The target is an HTH araC/xylS-type domain-containing protein from Flavobacteriaceae.

Target sequence: MFPSSEVTTNNIDEIFLDKATKIIVNNISDVDFKQEDLLKEMGIGRSQLYRKINSLTGNNPSYFIRTIRLRYASDLLVQNKYSIKEVTHLSGFNSTAYFSKTFRELFNVTPSEYIEQHKKETE

Starting minibinder sequence: MKKKKKASKEDLAKFKKYLSALSAYASLKKEGFLDLSFEEFIKNPNAEKIVAEALKKRREARKKQ

All structures and binding effects described here are computed by a model rather than measured.

## Mutant 1: S8Q and F15I

The binder's Ser8, in the opening loop, hydrogen-bonds to target Lys81 and Tyr82. Its Phe15, in helix 1, nestles among target Val25, Ile28, Ile68, Arg71 and Tyr72. With S8Q and F15I, predicted binding weakens. Gln8 bonds to target Ser29 instead, and Ile15 reaches only Val25 and Tyr72, probably underfilling the pocket. The starting sequence remains the best design so far.

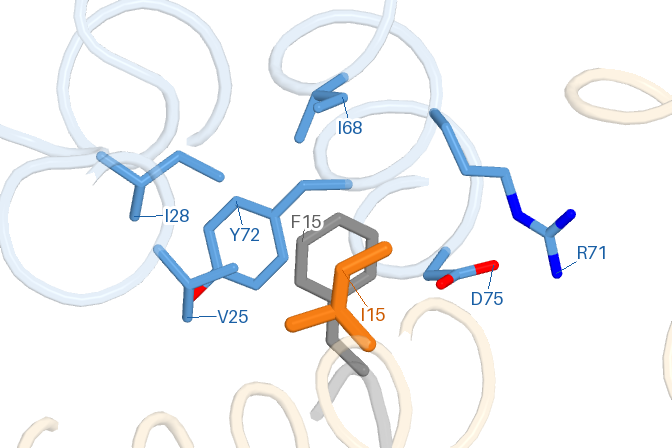
F15I among target Val25, Ile28, Ile68, Arg71 and Tyr72, with the old side chain gray, the new one orange and target residues blue. Throughout, dashed lines are the polar contacts of just the one model drawn; the text goes by what most predictions agree on, which may be fewer bonds.

## Mutant 2: S23R and A24E

In helix 1, Ser23 rests against target Asp18, and Ala24 grazes target Glu14. Per the model, S23R and A24E probably leave recognition of the target intact. Arg23 forms a salt bridge with Asp18, but Glu24 puts a negative charge near Glu14, so attraction and repulsion may cancel. Neither substitution is kept.

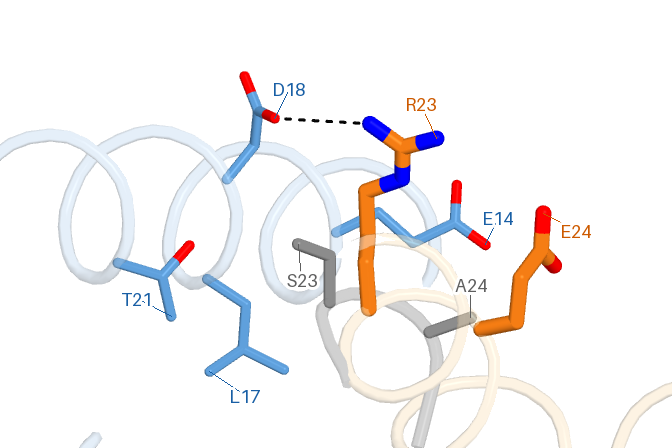
S23R and A24E beside target Glu14 and Asp18.

## Mutant 3: E31T and I42E

Glu31 in helix 1 hydrogen-bonds to target Asn10. Ile42 in helix 2 lies against target Thr67 and Arg71. Placed in the best design so far, E31T and I42E shift predicted binding sharply for the worse. Thr31 lets go of the target, and Glu42 keeps a backbone hydrogen bond to Arg71 but no longer nestles against it. Either loss could be responsible.

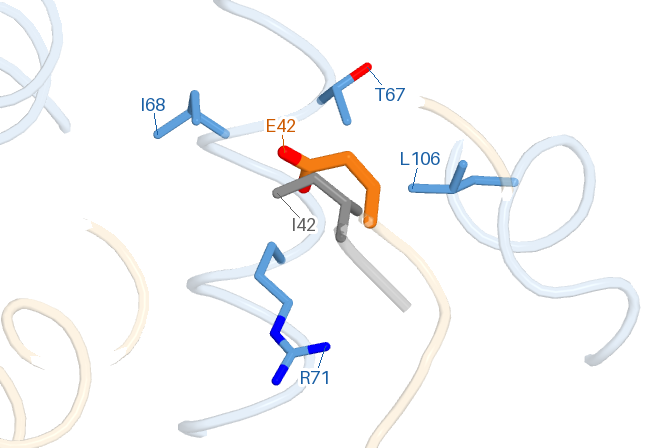
I42E near target Thr67 and Arg71.

## Mutant 4: L12K and F15Y

Leu12 in helix 1 leans on target Tyr72, beside the pocket holding the binder's Phe15. When introduced into this binder, L12K and F15Y are predicted to impair binding. Lys12 only brushes Tyr72, while Tyr15 bonds to the backbone of target Ile68 but loses Ile28. The new bond may not repay the cost of burying a hydroxyl.

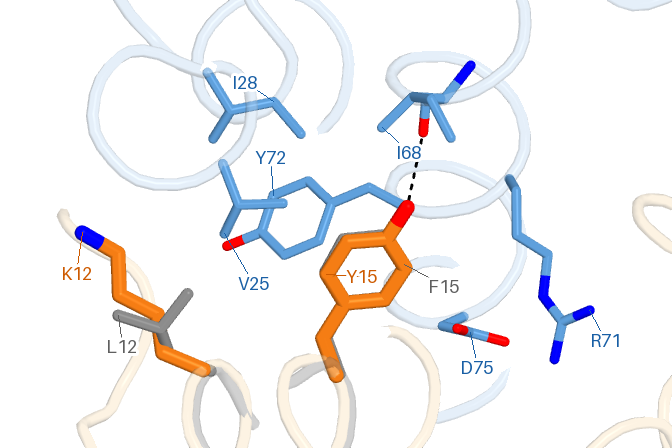
F15Y and L12K near target Val25, Ile28, Ile68 and Tyr72.

## Mutant 5: D11M and K43W

Asp11 in helix 1 forms a salt bridge with target Lys81 and a hydrogen bond with Tyr82. Lys43 in helix 2 bonds to the backbone of target Leu106 and touches Phe107. Given D11M and K43W, the model would expect diminished binding. Met11 lies along target Asp75, Leu76 and Gln79, and Trp43 retains only Phe107. Nonpolar bulk seems a poor replacement for these polar links.

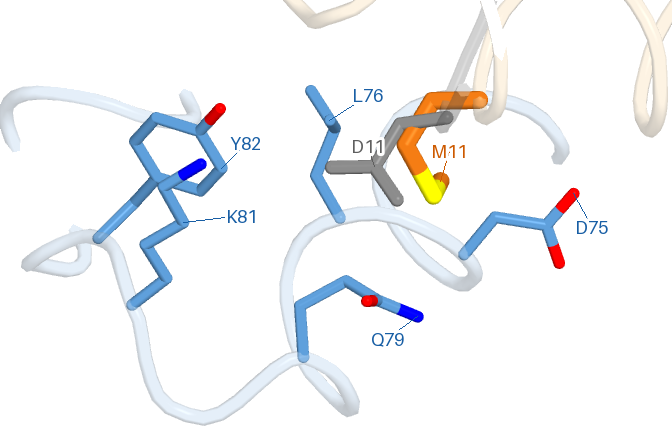
D11M near target Leu76, Gln79, Lys81 and Tyr82.

## Mutant 6: K5Y and F38H

Lys5 in the opening loop pairs with target Glu86 and bonds to the backbone of Lys81. Phe38 in helix 2 covers target Thr57, Phe64 and Thr67. With K5Y and F38H in place, predicted binding falls. Tyr5 meets target Glu86, His89 and Leu90 but cannot form a salt bridge. His38 bonds to target Asn59 and leaves Thr57 and Phe64, probably being too small and polar for this patch.

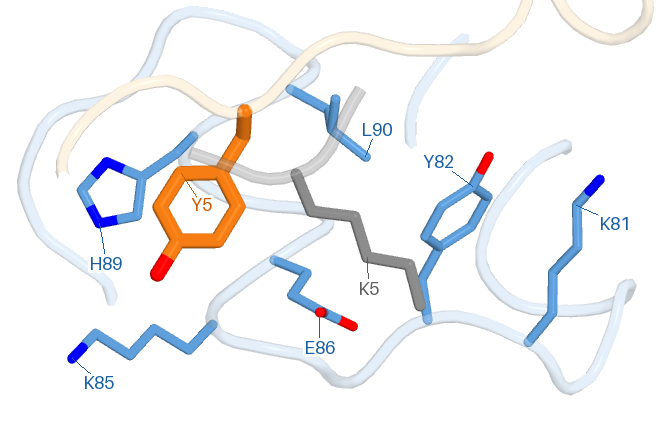
K5Y near target Lys81, Glu86, His89 and Leu90.

## Mutant 7: E31Y and I42L

These substitutions replace Glu31, the partner of target Asn10, and Ile42, the neighbor of target Thr67 and Arg71. With E31Y and I42L, modelled binding weakens. Tyr31 touches Asn10 without a hydrogen bond. Leu42 keeps the isoleucine's contacts, but the binder's Asn44 loses its backbone bond to Arg71. The missing hydrogen bonds are a plausible cause.

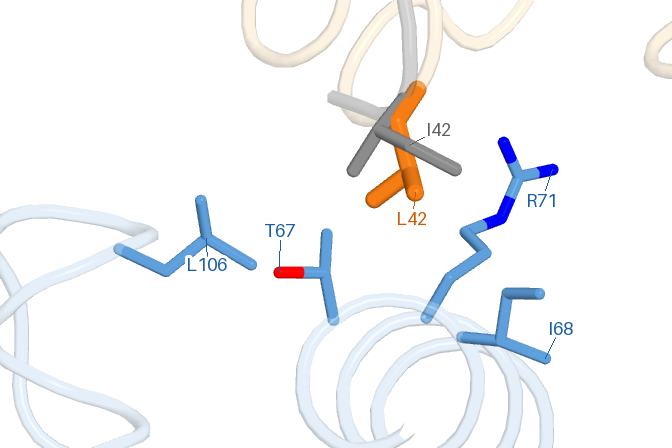
I42L near target Thr67 and Arg71.

## Mutant 8: A7M and D11T

Ala7 in the opening loop touches target Leu90, and Asp11 holds target Lys81 and Tyr82. Per the model, A7M and D11T probably impair recognition of the target. Met7 makes only glancing contacts. Thr11 bonds to target Gln79, which apparently does not make up for the lost salt bridge.

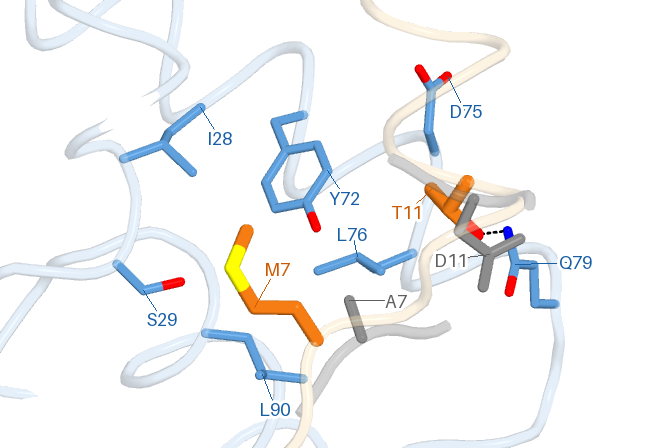
D11T and A7M near target Tyr72, Leu76, Gln79 and Leu90.

## Mutant 9: A7F and F38L

Ala7 sits against target Leu90, while Phe38 spans target Thr57, Phe64 and Thr67. Added to the best design so far, A7F and F38L move predicted binding strongly in the unfavorable direction. Phe7 gains no new partner, and nearby Lys5 loses its salt bridge to target Glu86. Leu38 reaches only Phe64, suggesting that this surface needs a broad ring.

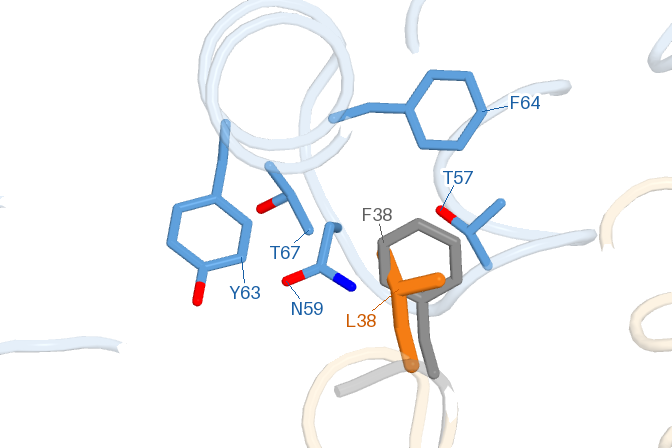
F38L near target Thr57, Phe64 and Thr67.

## Mutant 10: K14E and F15H

Lys14 in helix 1 skims target Gln79, and Phe15 fills the pocket between target Val25 and Tyr72. Introduced into this binder, K14E and F15H are expected to impair binding. Glu14 of the binder finds no steady partner. His15 bonds to target Asp75 but loses Ile28 and Ile68, so a polar bond again seems a poor trade for hydrophobic contact.

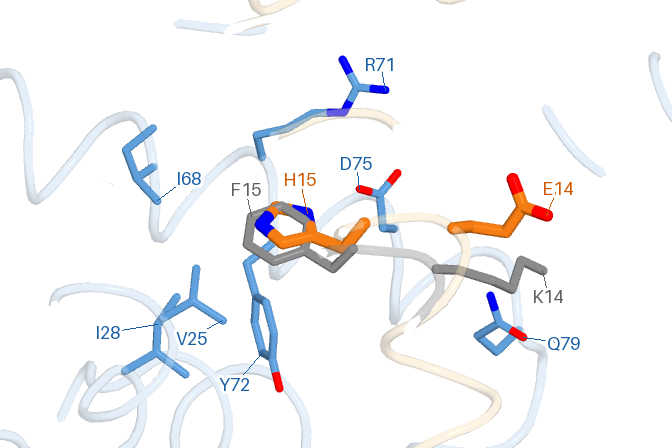
F15H and K14E near target Ile28, Ile68, Asp75 and Gln79.

## Mutant 11: Y18N and F38W

Tyr18 in helix 1 lies against target Arg71, and Phe38 against target Thr57, Phe64 and Thr67. Given Y18N and F38W, the model would expect essentially unaltered binding. Asn18 loses Arg71, while Trp38 covers the same patch as phenylalanine and adds a hydrogen bond to Thr67. A gain may be masking a loss. Neither substitution is carried forward.

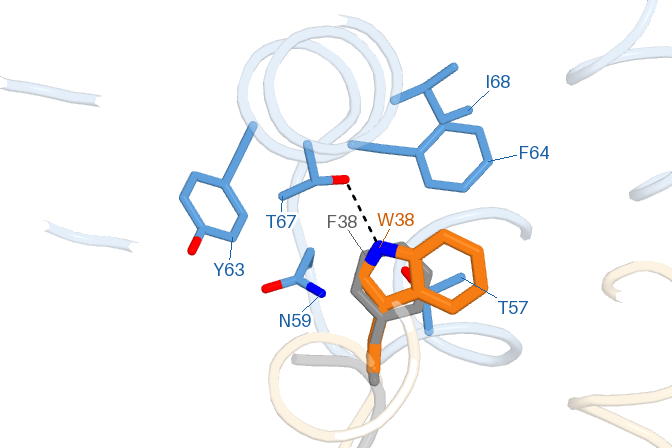
F38W over target Thr57, Phe64 and Thr67.

## Mutant 12: Y25F, A26R and S27D

In helix 1, Tyr25 grazes target Leu56, Ala26 rests on it, and Ser27 hydrogen-bonds to target Glu14. With Y25F, A26R and S27D in place, computed binding falls. Phe25 makes no steady contact, and Arg26 touches target Asp13 and Leu56. Asp27 replaces a hydrogen bond with a like charge beside Glu14, the most evident liability.

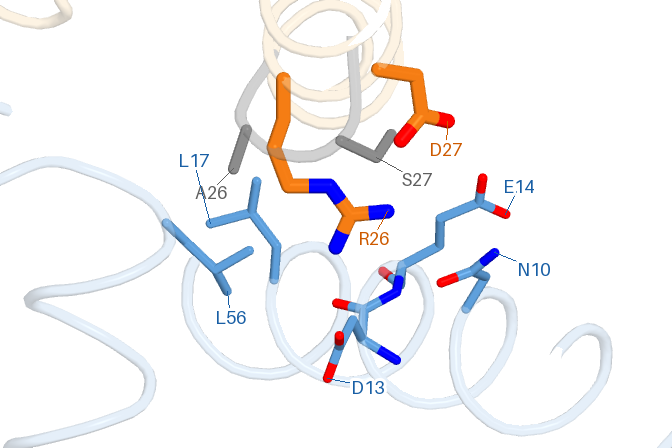
A26R and S27D near target Asp13, Glu14 and Leu56.

## Mutant 13: D11T and K14N

Asp11 links to target Lys81 and Tyr82, whereas Lys14 only skims target Gln79. With D11T and K14N, predicted binding weakens. Thr11 makes faint contacts, and Asn14 has no steady ones. As in the earlier Asp11 mutants, the binder's Ser8 also loses its bond to Lys81, so the aspartate may help position the loop.

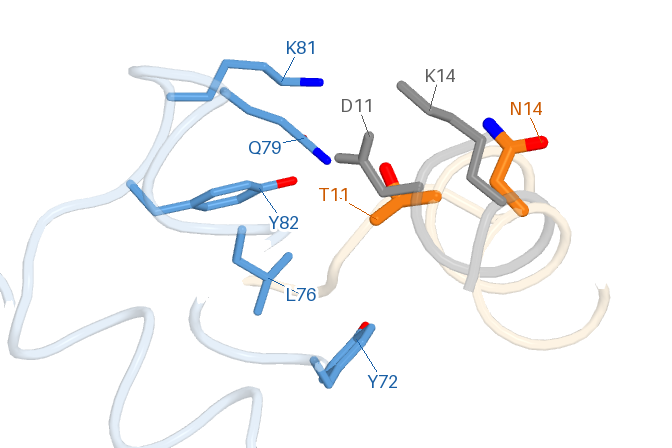
D11T and K14N near target Gln79, Lys81 and Tyr82.

## Mutant 14: A7V and N44S

Ala7 touches target Leu90. Asn44, in the loop after helix 2, bonds through its backbone to target Arg71. Per the model, A7V and N44S probably enhance recognition of the target. Ser44 preserves the backbone bond, and Val7 reaches target Leu76 as well as Leu90, although Lys5 loses its salt bridge. Compact valine may fit where methionine and phenylalanine did not. This mutant becomes the best design so far.

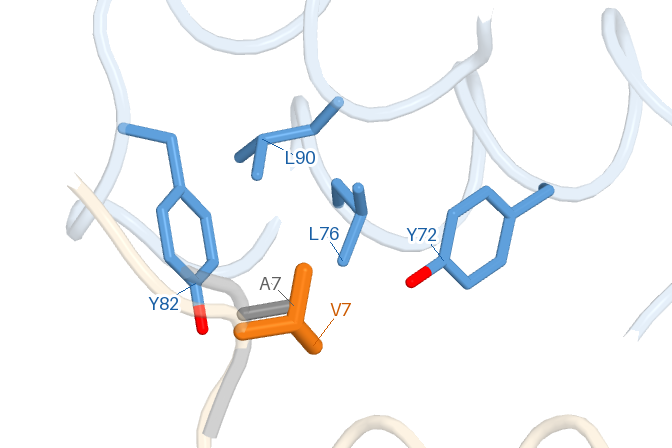
A7V near target Leu76 and Leu90.

## Mutant 15: K14Q and L22W

Lys14 now has no steady target contact, and Leu22 in helix 1 touches target Ile68. Placed in the best design so far, K14Q and L22W cause a large unfavorable shift in predicted binding. Gln14 remains unengaged, while Trp22 meets target Leu17, Thr21, Phe64 and Ile68. These added contacts do not explain the drop, though the bulky ring may crowd the interface.

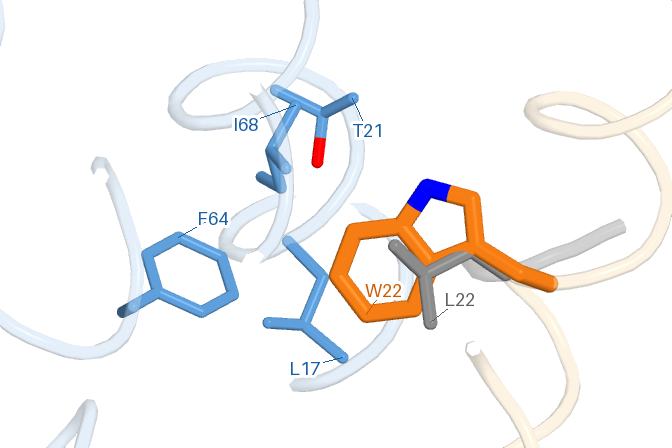
L22W among target Leu17, Thr21, Phe64 and Ile68.

## Mutant 16: F15Y and F38L

Phe15 sits among target Val25, Ile68, Arg71 and Tyr72, and Phe38 covers target Thr57, Phe64 and Thr67. Introduced together, F15Y and F38L are predicted to impair binding severely. Tyr15 trades close contact with Ile68 for a bond to its backbone, and Leu38 again retains only Phe64. Both aromatic anchors are probably compromised.

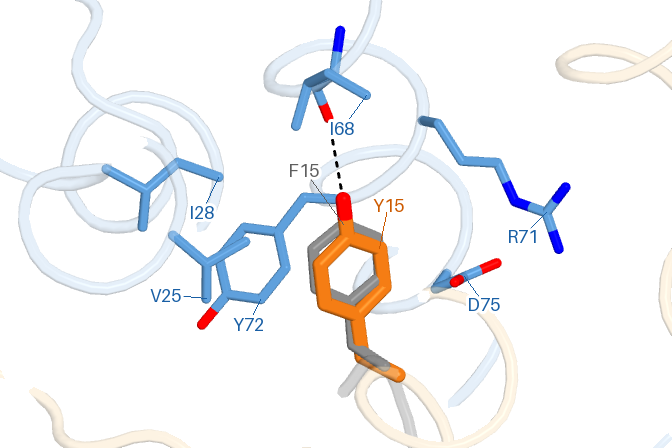
F15Y near target Val25, Ile68, Arg71 and Tyr72.

## Mutant 17: D11M and L22E

Asp11 holds target Lys81 and Tyr82, and Leu22 rests against target Ile68. Given D11M and L22E, the model would expect greatly diminished binding. It cannot place this mutant on the target reliably, so the new contacts are unknown. Removing a salt bridge while putting a charge on a hydrophobic surface could account for this.

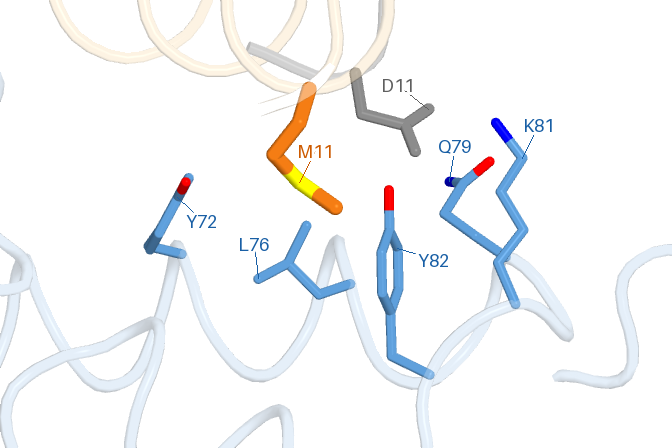
D11M near target Gln79, Lys81 and Tyr82, with the mutant laid onto the earlier design's pose.

## Mutant 18: K16L and F38Y

Lys16 in helix 1 now only brushes target Val25, and Phe38 lies over target Thr57, Phe64 and Thr67. With K16L and F38Y in place, predicted binding rises. Leu16 settles against Val25, a natural hydrophobic partner. Tyr38 keeps the ring's contacts, reaches target Asn59 and hydrogen-bonds to Thr67. Either could contribute, and both join the best design so far.

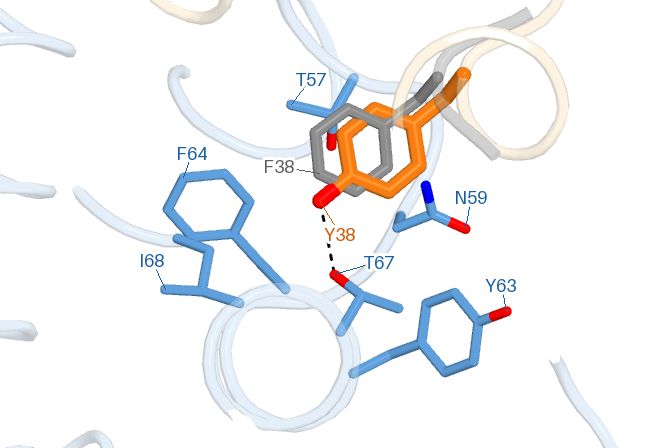
F38Y near target Thr57, Asn59, Phe64 and Thr67.

## Mutant 19: Y18F, Y25W and E48V

Tyr18 leans on target Arg71, while Tyr25 and, in helix 3, Glu48 make no steady target contact. With Y18F, Y25W and E48V, predicted binding improves. Phe18 stays against Arg71, and Val48 remains out of contact. Trp25 takes over target Leu56 from Ala26, and Phe15 regains target Ile28. Better hydrophobic coverage may be the reason, though no substitution is tested alone. All three are kept.

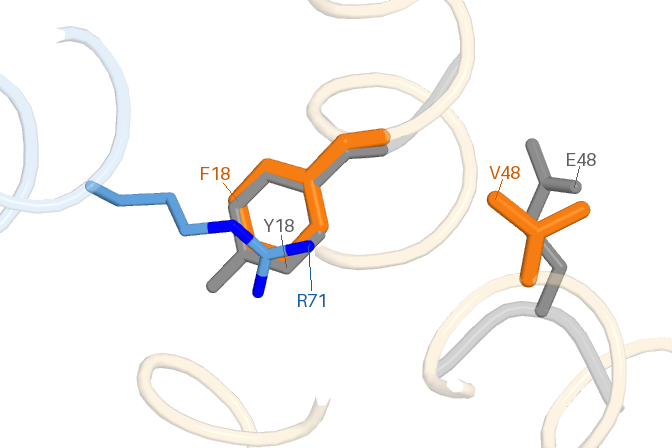
Y18F and E48V, shown with target Arg71.

## The resulting design

Mutant 19 is the best design overall, with far better predicted binding than the start and a confidently modelled interface. It carries A7V, K16L, Y18F, Y25W, F38Y, N44S and E48V.

Final sequence: MKKKKKVSKEDLAKFLKFLSALSAWASLKKEGFLDLSYEEFIKSPNAVKIVAEALKKRREARKKQ

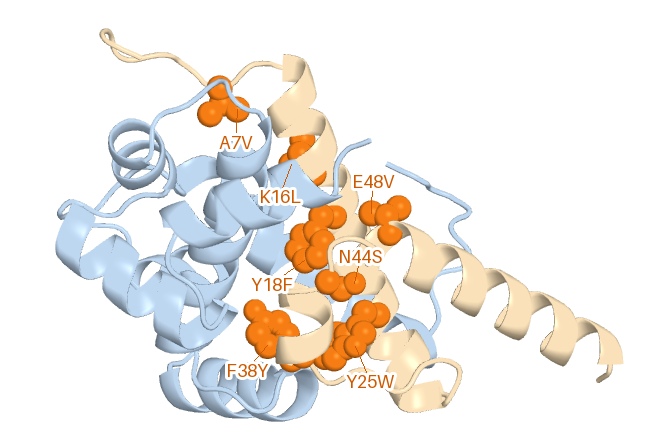
The final complex, with the target pale blue, the binder pale orange and side chains that differ from the start as orange spheres.

## What this target wants

Because substitutions came in groups, preferences at single positions are inferences. The predictions favor two aromatic anchors on the binder. Position 15 suits phenylalanine, in the pocket formed by target Val25, Ile28, Arg71 and Tyr72. Position 38 suits a large ring over target Thr57, Phe64 and Thr67, with tyrosine adding a hydrogen bond.

Around these anchors, the favored designs have nonpolar side chains: Val7 by target Leu76 and Leu90, Leu16 by Val25, Trp25 by Leu56, and Phe18 and Ile42 by Arg71. They also keep polar links from the binder's Asp11 and Ser8 to target Lys81 and Tyr82, from Ser27 to target Glu14, and from Lys43 to the backbone of target Leu106.

The predictions argue against replacing Asp11 or Phe15, shrinking the ring at 38, and placing bulky residues at 7 or 22. They also disfavor negative charge at 22, 27 or 42. An added contact or hydrogen bond appears most useful when the existing hydrophobic fit survives.